# Mutating an antibody Fv against a bacterial response regulator

The target was a putative two-component system response regulator from Pseudoxanthomonas, possibly a single domain of the full protein.

Target sequence: MSQPLRVLLVEDQADLRELMADALTGLGMQVATAADANSALSLLDADPVVDVLLSDVYMPGQMSGAELAVRVCSKFPEVRVILASGQGRHQLPELPASVEFVQKPYSLAQLIGLLRNRASA

The site spanned several helices and their adjoining loops, mixing charged side chains with exposed hydrophobic ones. The binder was an antibody Fv.

Starting design: VH: EVQLVQSGAEVKKPGASVKVSCKASGYTFTRYWMHWVRQAPGQGLEWIGGIRPRFGTTKYRRKFQGRVTMTADTSTSTVYMELSSLRSEDTAVYYCTRERSRSYYDYFDYWGQGTLVTVSS VL: DVQVTQSPSSLSASVGDRVTITCRSSQSLFNDLLASGFSWYLHKPGKAPQLLIYGASNRASGVPDRFSGSGSGTDFTLTISSLQPEDFATYYCLQLVYLPYTFGQGTKVEIK

The two are predicted to dock like this:
């Protein structure tokens, strides 16, 4: 008995957002998208079932992906948070220990391996 | 119109448990986190924890972990807080309060009237 | 844990005075993040707390113009521009960003 992994993809660039959502959907995941942090938080507040939030560390707007991660970890402790950055994790502001990280550039295989990791809760 | 109506005052002996209720009306109960905040005599406000009613997800201040249980009954739109192993320092007015999100801002917008719990030998 | 230190603990003032209350947080990882969950409450004996300011600077519905909030980073201020008789109360700030959520210790505003 398995359910498709439910991913909230936060990406400000529409073309990349669609490309990533299509790729993850093709791999059997259920993907919701948001263009910014406010839209992502609104989606989470509406109580959809989300297993994983995936966002870049840096996004334009009122709230960065790193800031979004802090808020989601506090407000929605059941949601896994994965951040992508061109910088290593040690070069970022201190983030909650539960935040998972992938360094850009990453392969689709690296992302899939991280997304399908079931040891996190 | 949003209302949070709490159960009446309780007098308890040390070592007992108390269960305080908070009945919500005037909004979609499952959409908002509900929190509990207390004020002991001569002291400030203290956050105890919160519950997300749709999923029953809870978060508690560490000092209450193991003594507090928060539950929600969606059929009656009621949140409960049970505090066990009561001590005299648990004497306080206990408030329920609703967390509101507006854009990415979070705050407590509505409060119950308070429930006095007195713990005395 | 994020500690929020509120000052002063009490003050005496007359009707019409300008009152300033400050809160300082021990931590903010991002310049504007703490502000997004920073709020101010008024609390009178026998009554529930009442929201005044959310997001550091936004007045809640129905709150008079004499109340204003400001701040970023770790330092936040509530100002009452012209104190009215109904404003004598205890004021609390709250950060709702980092677990555990924490209130300032409170500022009791008393009539001189």
């Amino acid at each position: 008995m398995s359910q498709p992994l439910r991913v909230l993809l936060v990406e400000d660039q529409a073309d990349l957002r669609e490309l990533m959502a299509d790729a993850l959907t093709g791999l059997g995941m259920q993907v919701a998208t948001a263009a910014d942090a406010n839209s992502a938080l609104s989606l989470l507040d509406a109580d959809p079932v989300v297993d994983v939030l995936l966002s870049d560390v840096y996004m334009p707007g009122q709230m960065s992906g790193a800031e979004l991660a802090v808020r989601v970890c506090s407000k929605f402790p059941e949601v896994r948070v994965i951040l992508a950055s061109g910088q290593g994790r040690h070069q970022l502001p201190e983030l909650p220990a539960s935040v998972e990280f992938v360094q850009k550039p990453y392969s689709l295989a690296q992302l899939i391996g991280l997304l399908r990791n079931r040891a996190s809760a | 119109e949003v209302q949070l109506v709490q159960s009446g005052a309780e007098v308890k002996k040390p070592g007992a448990s108390v269960k305080v209720s908070c009945k919500a009306s005037g909004y979609t109960f499952t959409r908002y986190w509900m929190h509990w905040v207390r004020q002991a005599p001569g002291q400030g406000l203290e956050w105890i924890g919160g519950i997300r009613p749709r999923f029953g997800t809870t978060k508690y201040r560490r000092k209450f972990q193991g003594r507090v249980t928060m539950t929600a009954d969606t059929s009656t739109s009621t949140v409960y807080m049970e505090l066990s192993s009561l001590r005299s320092e648990d004497t306080a007015v206990y408030y329920c309060t609703r967390e509101r999100s507006r854009s990415y801002y979070d705050y407590f917008d509505y409060w119950g009237q308070g429930t006095l719990v007195t713990v005395s030998s | 844990d994020v500690q929020v230190t509120q000052s002063p603990s009490s003050l005496s003032a007359s009707v019409g005075d300008r009152v300033t209350i400050t809160c300082r947080s021990s931590q903010s990882l991002f310049n504007d993040l703490l502000a997004s969950g920073f709020s101010w409450y008024l609390h009178k004996p026998g009554k529930a707390p009442q929201l005044l300011i959310y997001g550091a600077s936004n007045r809640a519905s129905g709150v008079p113009d004499r109340f204003s909030g400001s701040g970023s980073g770790t330092d936040f201020t509530l100002t009452i521009s012209s104190l009215q008789p109904e404003d004598f109360a205890t004021y609390y700030c709250l950060q709702l960003v980092y677990l555990p959520y924490t209130f300032g210790q409170g500022t009791k505003v008393e009539i001189k």

Every structure and binding outcome described here came from computation rather than experiment. Numbering runs sequentially along each chain, not by an antibody scheme. Binder residues carry the prefix VH or VL, and all others belong to the target.

At the start, CDR-H3 paired acidic side chains with Arg71 and Lys75, CDR-H2 offered arginines to Asp47 and Glu78, and CDR-L1 covered a patch around Ala66 and Pro93. Each step mutated the best design so far, called the working design, and was judged against it.

## The heavy-chain loops and their neighbors

Step 1 put lysine in place of VH Arg52, and predicted binding appeared essentially unaffected. The arginine had formed salt bridges with Asp47 and Glu78, hydrogen-bonded to the Leu44 backbone and rested on Phe76. Lysine only grazed Asp47 and Phe76, so the contacts did not explain the tolerance. Arginine was retained.

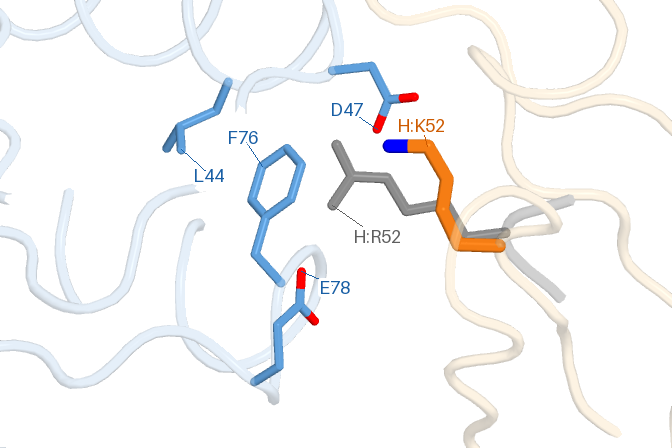
Lysine in place of VH Arg52 near Leu44, Asp47, Phe76 and Glu78, with the old side chain gray, the new one orange and target residues blue. Dashes in these pictures mark polar contacts in a single prediction; only those that persist from model to model count as bonds in the text.

Step 2, isoleucine in place of VH Tyr104, was predicted to bind far more tightly than the working design. Isoleucine preserved the packing against Gln62 and Met63 and the backbone hydrogen bond to Arg71, and also reached Asn38. A compact, branched side chain probably fitted this surface better than a flat ring. The mutation was carried forward.

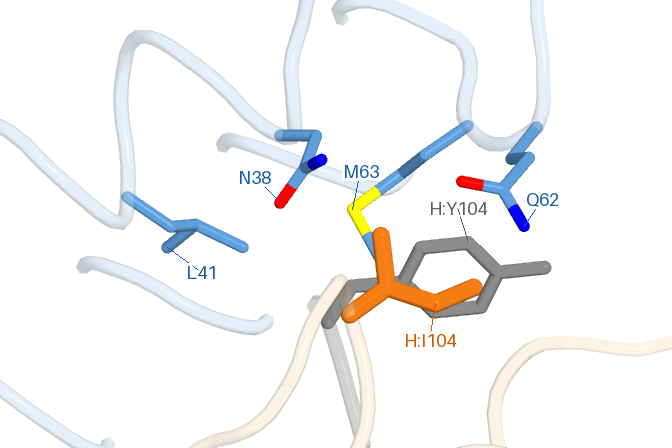
Isoleucine in place of VH Tyr104, with Asn38, Leu41, Gln62 and Met63.

Step 3 combined phenylalanine in place of VH Arg52 with asparagine in place of VL Leu29. Next to the working design, this variant was computed to bind worse. Phenylalanine made no lasting contact, giving up the Glu78 salt bridge and the Leu44 hydrogen bond. Asparagine exchanged packing against Glu94 for a hydrogen bond to its backbone. Either could have been responsible, and neither was kept.

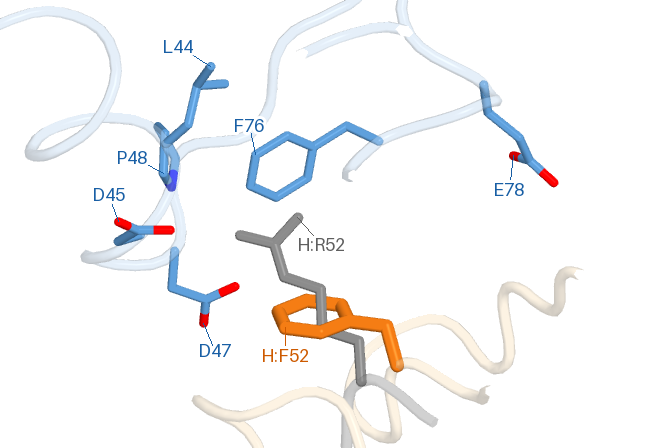
Phenylalanine in place of VH Arg52, with Leu44, Pro48, Phe76 and Glu78.

## Where CDR-H3 meets the light chain

Step 4 introduced glycine in place of VH Ser103, tyrosine in place of VL Phe30 and glutamate in place of VL Asp32. In their presence, modelled binding appeared diminished. Glycine gave up the serine's hydrogen bond to Gln62, tyrosine traded contact with Leu95 for a hydrogen bond to the Glu94 backbone, and the glutamate's backbone bonded to Glu67. Their effects could not be separated, and the set was dropped.

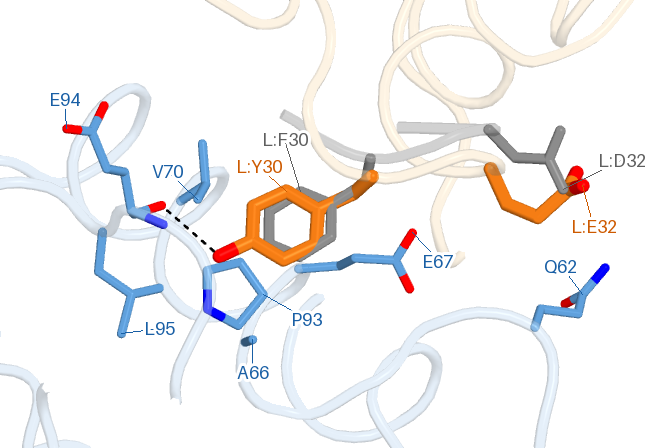
Tyrosine in place of VL Phe30 and glutamate in place of VL Asp32, with Gln62, Glu67, Glu94 and Leu95.

Step 5, glutamine in place of VL Tyr101 in CDR-L3, gave a far looser predicted complex. Glutamine hydrogen-bonded to Ser74, which the tyrosine had only brushed, but CDR-H2 lost contacts with Pro48 and the Lys75 backbone. The ring may have supported neighboring loops, and it stayed.

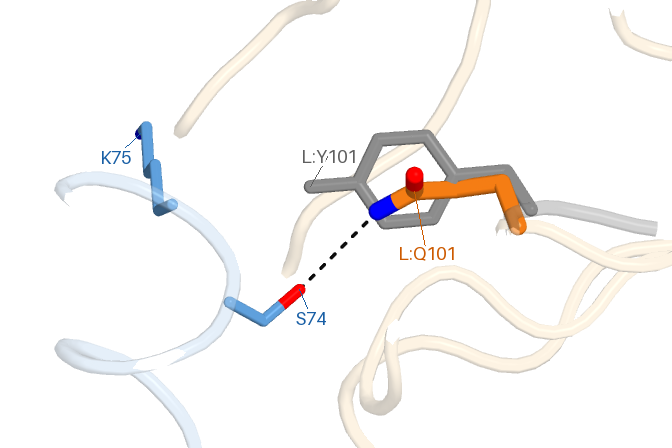
Glutamine in place of VL Tyr101, with Ser74 and Lys75.

Step 6 used leucine in place of VH Ser101, glycine in place of VH Ser103 and glutamate in place of VL Asp32. Compared with the working design, the variant was expected to bind better. Where VH Ser101 had hydrogen-bonded to Lys75, leucine lay against Leu41, Asp45, Lys75 and Phe76. Glycine made only glancing contact, while glutamate reached Gln62 and bonded through its backbone to Glu67. The added packing plausibly helped, and all three mutations entered the working design.

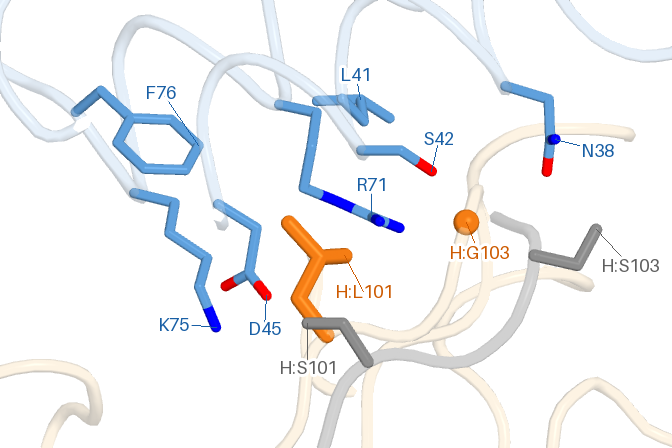
Leucine in place of VH Ser101 and glycine in place of VH Ser103, with Asn38, Leu41, Asp45, Lys75 and Phe76.

## CDR-H3 and the target helices

Step 7 put glutamine in place of VH Leu101 and tryptophan in place of VH Ile104. With both present, predicted binding appeared greatly diminished. The two aliphatic residues had covered a surface that included Ala37, Leu41, Met63 and Phe76. The variant could not be positioned reliably, so any explanation from bulk or polarity remained conjecture. It was discarded.

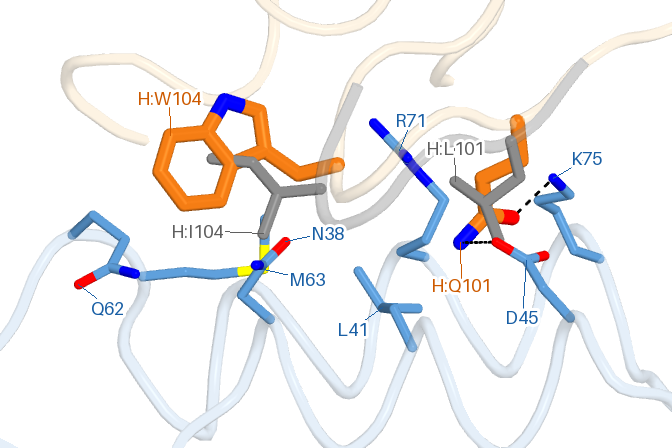
Glutamine in place of VH Leu101 and tryptophan in place of VH Ile104, with Asn38, Leu41, Met63 and Lys75.

Step 8, tyrosine in place of VH Phe55 with glutamate in place of VH Asp106, was computed to bind far more loosely. Tyrosine still lay against Glu78, and glutamate still formed salt bridges with Arg71 and Lys75. However, backbone hydrogen bonds from VH Ile104 to Asn38 and from VL Glu32 to Glu67 disappeared. The longer acid may have displaced the loops, although its effect was not isolated. Neither mutation was adopted.

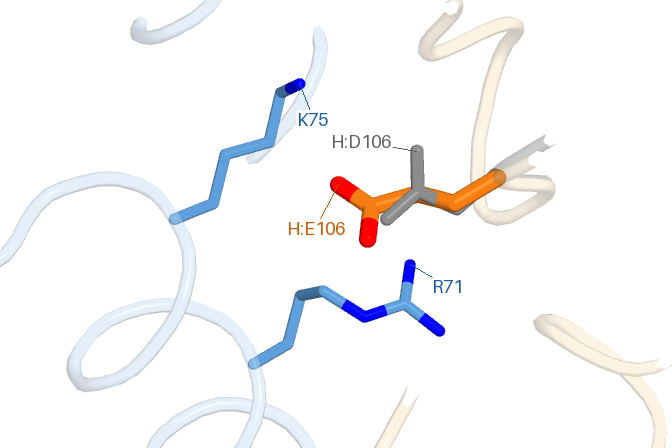
Glutamate in place of VH Asp106, with Arg71 and Lys75.

In step 9, the variant with glycine in place of VH Leu101 was predicted to bind about as well as the working design. The leucine's packing was lost, but VH Arg52 and VH Arg54 gained polar contacts with Asp47, which perhaps compensated. Leucine stayed, though its side chain seemed dispensable.

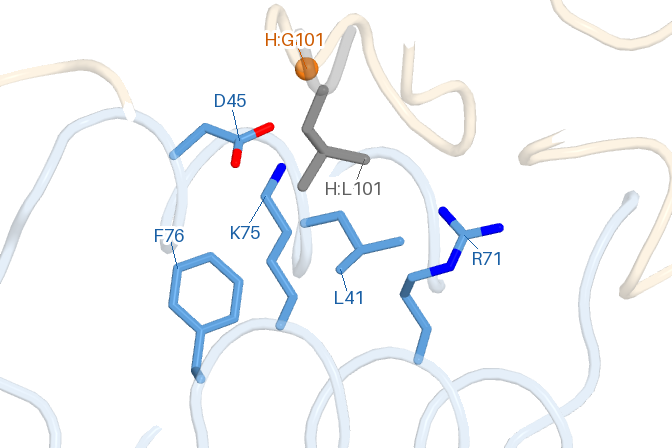
Glycine in place of VH Leu101, with Leu41, Asp45, Lys75 and Phe76.

Step 10 put leucine in place of both VH Asp106 and VL Phe30, and modelled binding appeared diminished. VH Leu106 touched Arg71 and Lys75 but could not pair with their charges. VL Leu30 held Glu67 and Pro93 while losing the ring's contacts with Ala66, Val70 and Leu95. Either loss could have mattered, and both mutations were set aside.

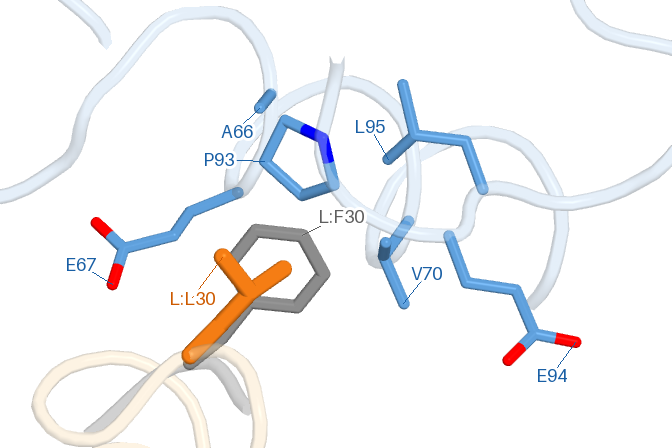
Leucine in place of VL Phe30, with Ala66, Glu67, Val70, Pro93 and Leu95.

Step 11 brought together glycine in place of VH Arg54, glutamate in place of VH Gly103 and proline in place of VL Val97. The predicted complex was far looser. None of the replaced residues had made more than slight contact. Glutamate now pressed against Asn38, while hydrogen bonds from the VH Ile104 backbone to Asn38 and from VH Tyr105 to Gln62 were lost. Altered loop shape was a possible cause, and the working design stood.

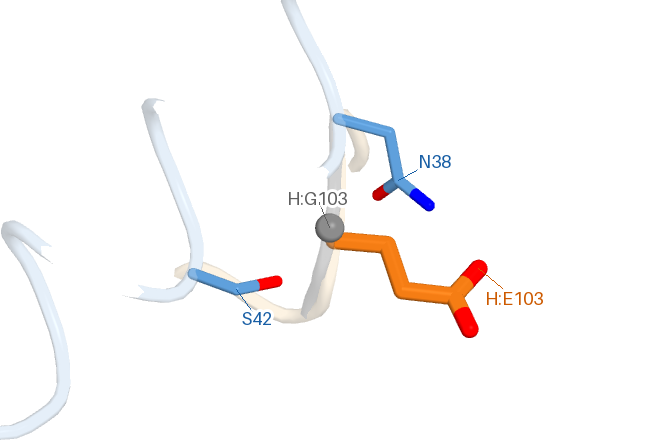
Glutamate in place of VH Gly103, with Asn38 and Ser42.

Step 12 tested valine in place of VH Ile104, glutamate in place of VH Asp106 and valine in place of VL Phe30. Beside the working design, the variant was expected to bind far worse. VH Val104 no longer reached Ala37 or Leu41, and VL Val30 made no stable contact. As in step 8, glutamate preserved the salt bridges. Reduced hydrophobic coverage probably contributed, and nothing was carried forward.

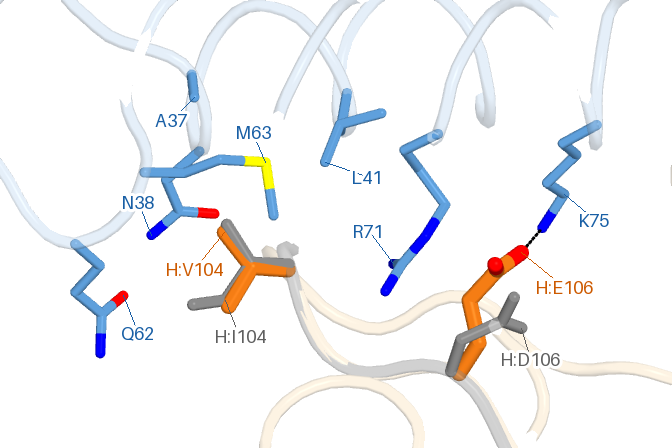
Valine in place of VH Ile104 and glutamate in place of VH Asp106, with Ala37, Leu41, Met63, Arg71 and Lys75.

## The flanking loops: CDR-L1, CDR-H1 and CDR-H2

Step 13 restored aspartate in place of VL Glu32, and in its presence predicted binding appeared diminished. The shorter residue lost the packing against Gln62 and the backbone hydrogen bond to Glu67. Since the charge was unchanged, reach was the likely advantage of glutamate, which was retained.

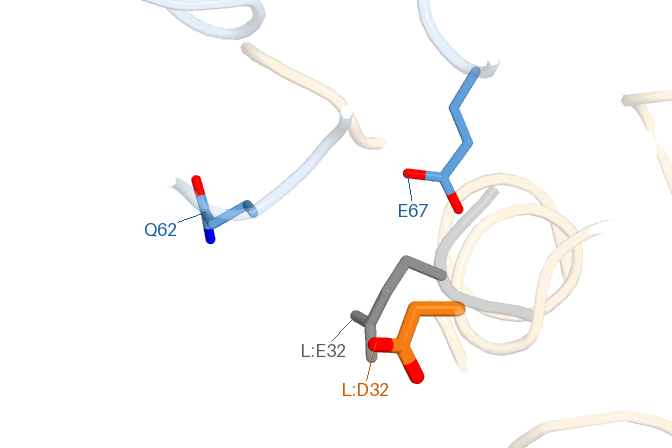
Aspartate in place of VL Glu32, with Gln62 and Glu67.

Step 14, alanine in place of VH Arg31 in CDR-H1, was modelled as binding more loosely. Arginine had hydrogen-bonded to the Asp45 backbone and leaned on Ala46, whereas alanine scarcely reached Asp45. A long, basic side chain apparently suited this acidic edge, and arginine stayed.

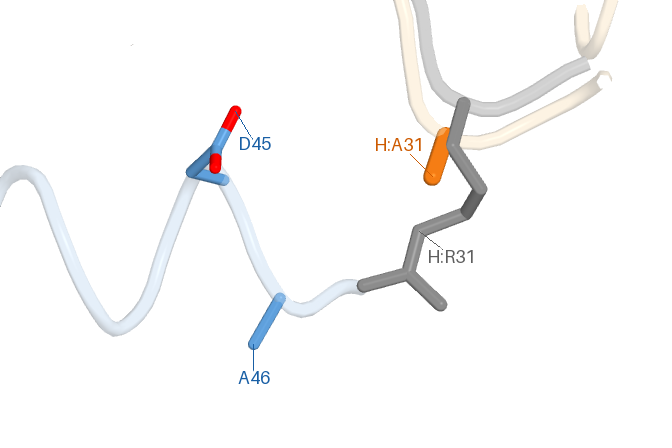
Alanine in place of VH Arg31, with Asp45 and Ala46.

Step 15 paired tyrosine in place of VL Phe30 with leucine in place of VL Asn31. Next to the working design, this variant was predicted to bind better. Tyrosine lost Leu95 but kept Ala66, Glu67, Val70 and Pro93, and added a hydrogen bond to the Glu94 backbone. Leucine, like asparagine, only skimmed Glu67. Both were kept, but neither could be credited alone, particularly as the same tyrosine had been part of the unfavorable step 4.

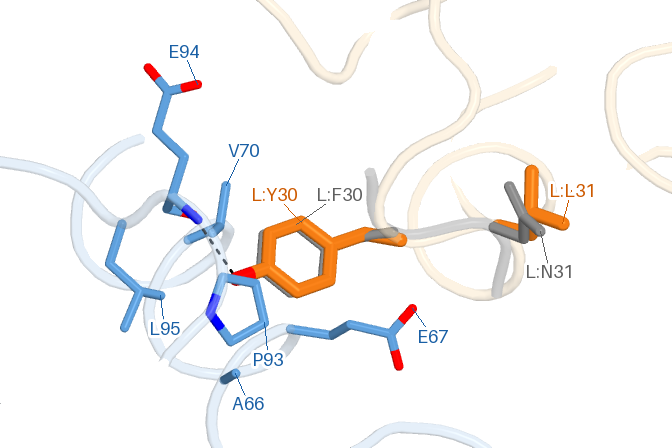
Tyrosine in place of VL Phe30 and leucine in place of VL Asn31, with Ala66, Glu67, Val70, Pro93 and Glu94.

Step 16 introduced tryptophan in place of VH Arg52 and lysine in place of both VH Arg54 and VL Glu32. With these mutations, computed binding appeared diminished. Tryptophan lay against Phe76 and Pro77 but forfeited the Glu78 salt bridge, and VH Lys54 did not maintain the one with Asp47. VL Lys32 exchanged packing against Gln62 for a hydrogen bond to the Gly61 backbone. The lost charge pairs were a plausible cause, and the set was rejected.

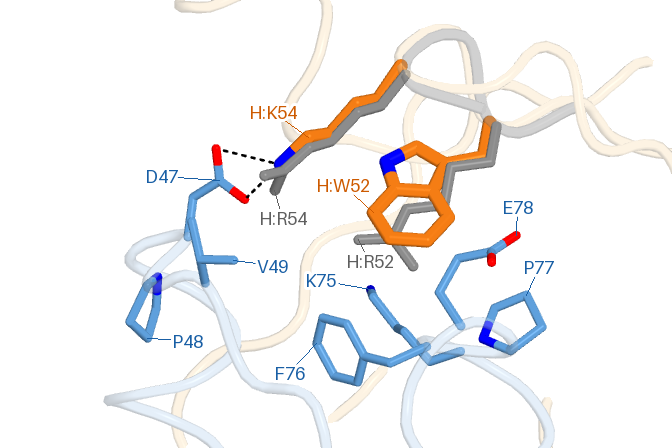
Tryptophan in place of VH Arg52 and lysine in place of VH Arg54, with Asp47, Phe76, Pro77 and Glu78.

## The whole interface

The best design was that of step 15, which had a confidently modelled interface and was predicted to bind far better than the start. Its new residues were VH Leu101, VH Gly103, VH Ile104, VL Tyr30, VL Leu31 and VL Glu32.

Final design: VH: EVQLVQSGAEVKKPGASVKVSCKASGYTFTRYWMHWVRQAPGQGLEWIGGIRPRFGTTKYRRKFQGRVTMTADTSTSTVYMELSSLRSEDTAVYYCTRERLRGIYDYFDYWGQGTLVTVSS VL: DVQVTQSPSSLSASVGDRVTITCRSSQSLYLELLASGFSWYLHKPGKAPQLLIYGASNRASGVPDRFSGSGSGTDFTLTISSLQPEDFATYYCLQLVYLPYTFGQGTKVEIK

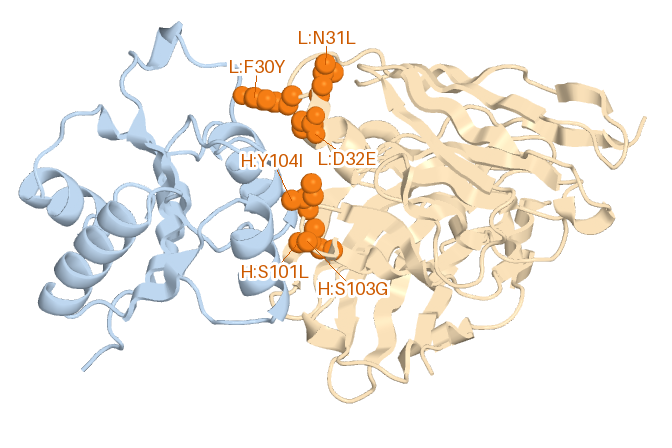
The final complex, with the target pale blue, the binder pale orange and side chains that differ from the start as orange spheres.

At the center of the site, the predictions favored a branched hydrophobic residue, VH Ile104, against Asn38, Leu41 and Met63. Nearby, VH Glu99 and VH Asp106 supplied negative charge for Lys75. Every variant that lengthened or neutralized VH Asp106 fared worse, though always alongside other mutations. VH position 101 accepted either leucine or glycine.

On the flanks, the predictions favored an aromatic ring at VL position 30 over Ala66, Val70 and Pro93, the longer acid at VL position 32, and VH Arg31 beside Asp45. VH Arg52 and VH Arg54 faced Glu78 and Asp47, and lysine was tolerated at VH position 52.

The changes to avoid were glutamine in place of VL Tyr101, despite that ring's modest contact, and combinations that put an aromatic residue at VH position 52, shrank VL position 30, or replaced VH Ile104 with valine or tryptophan.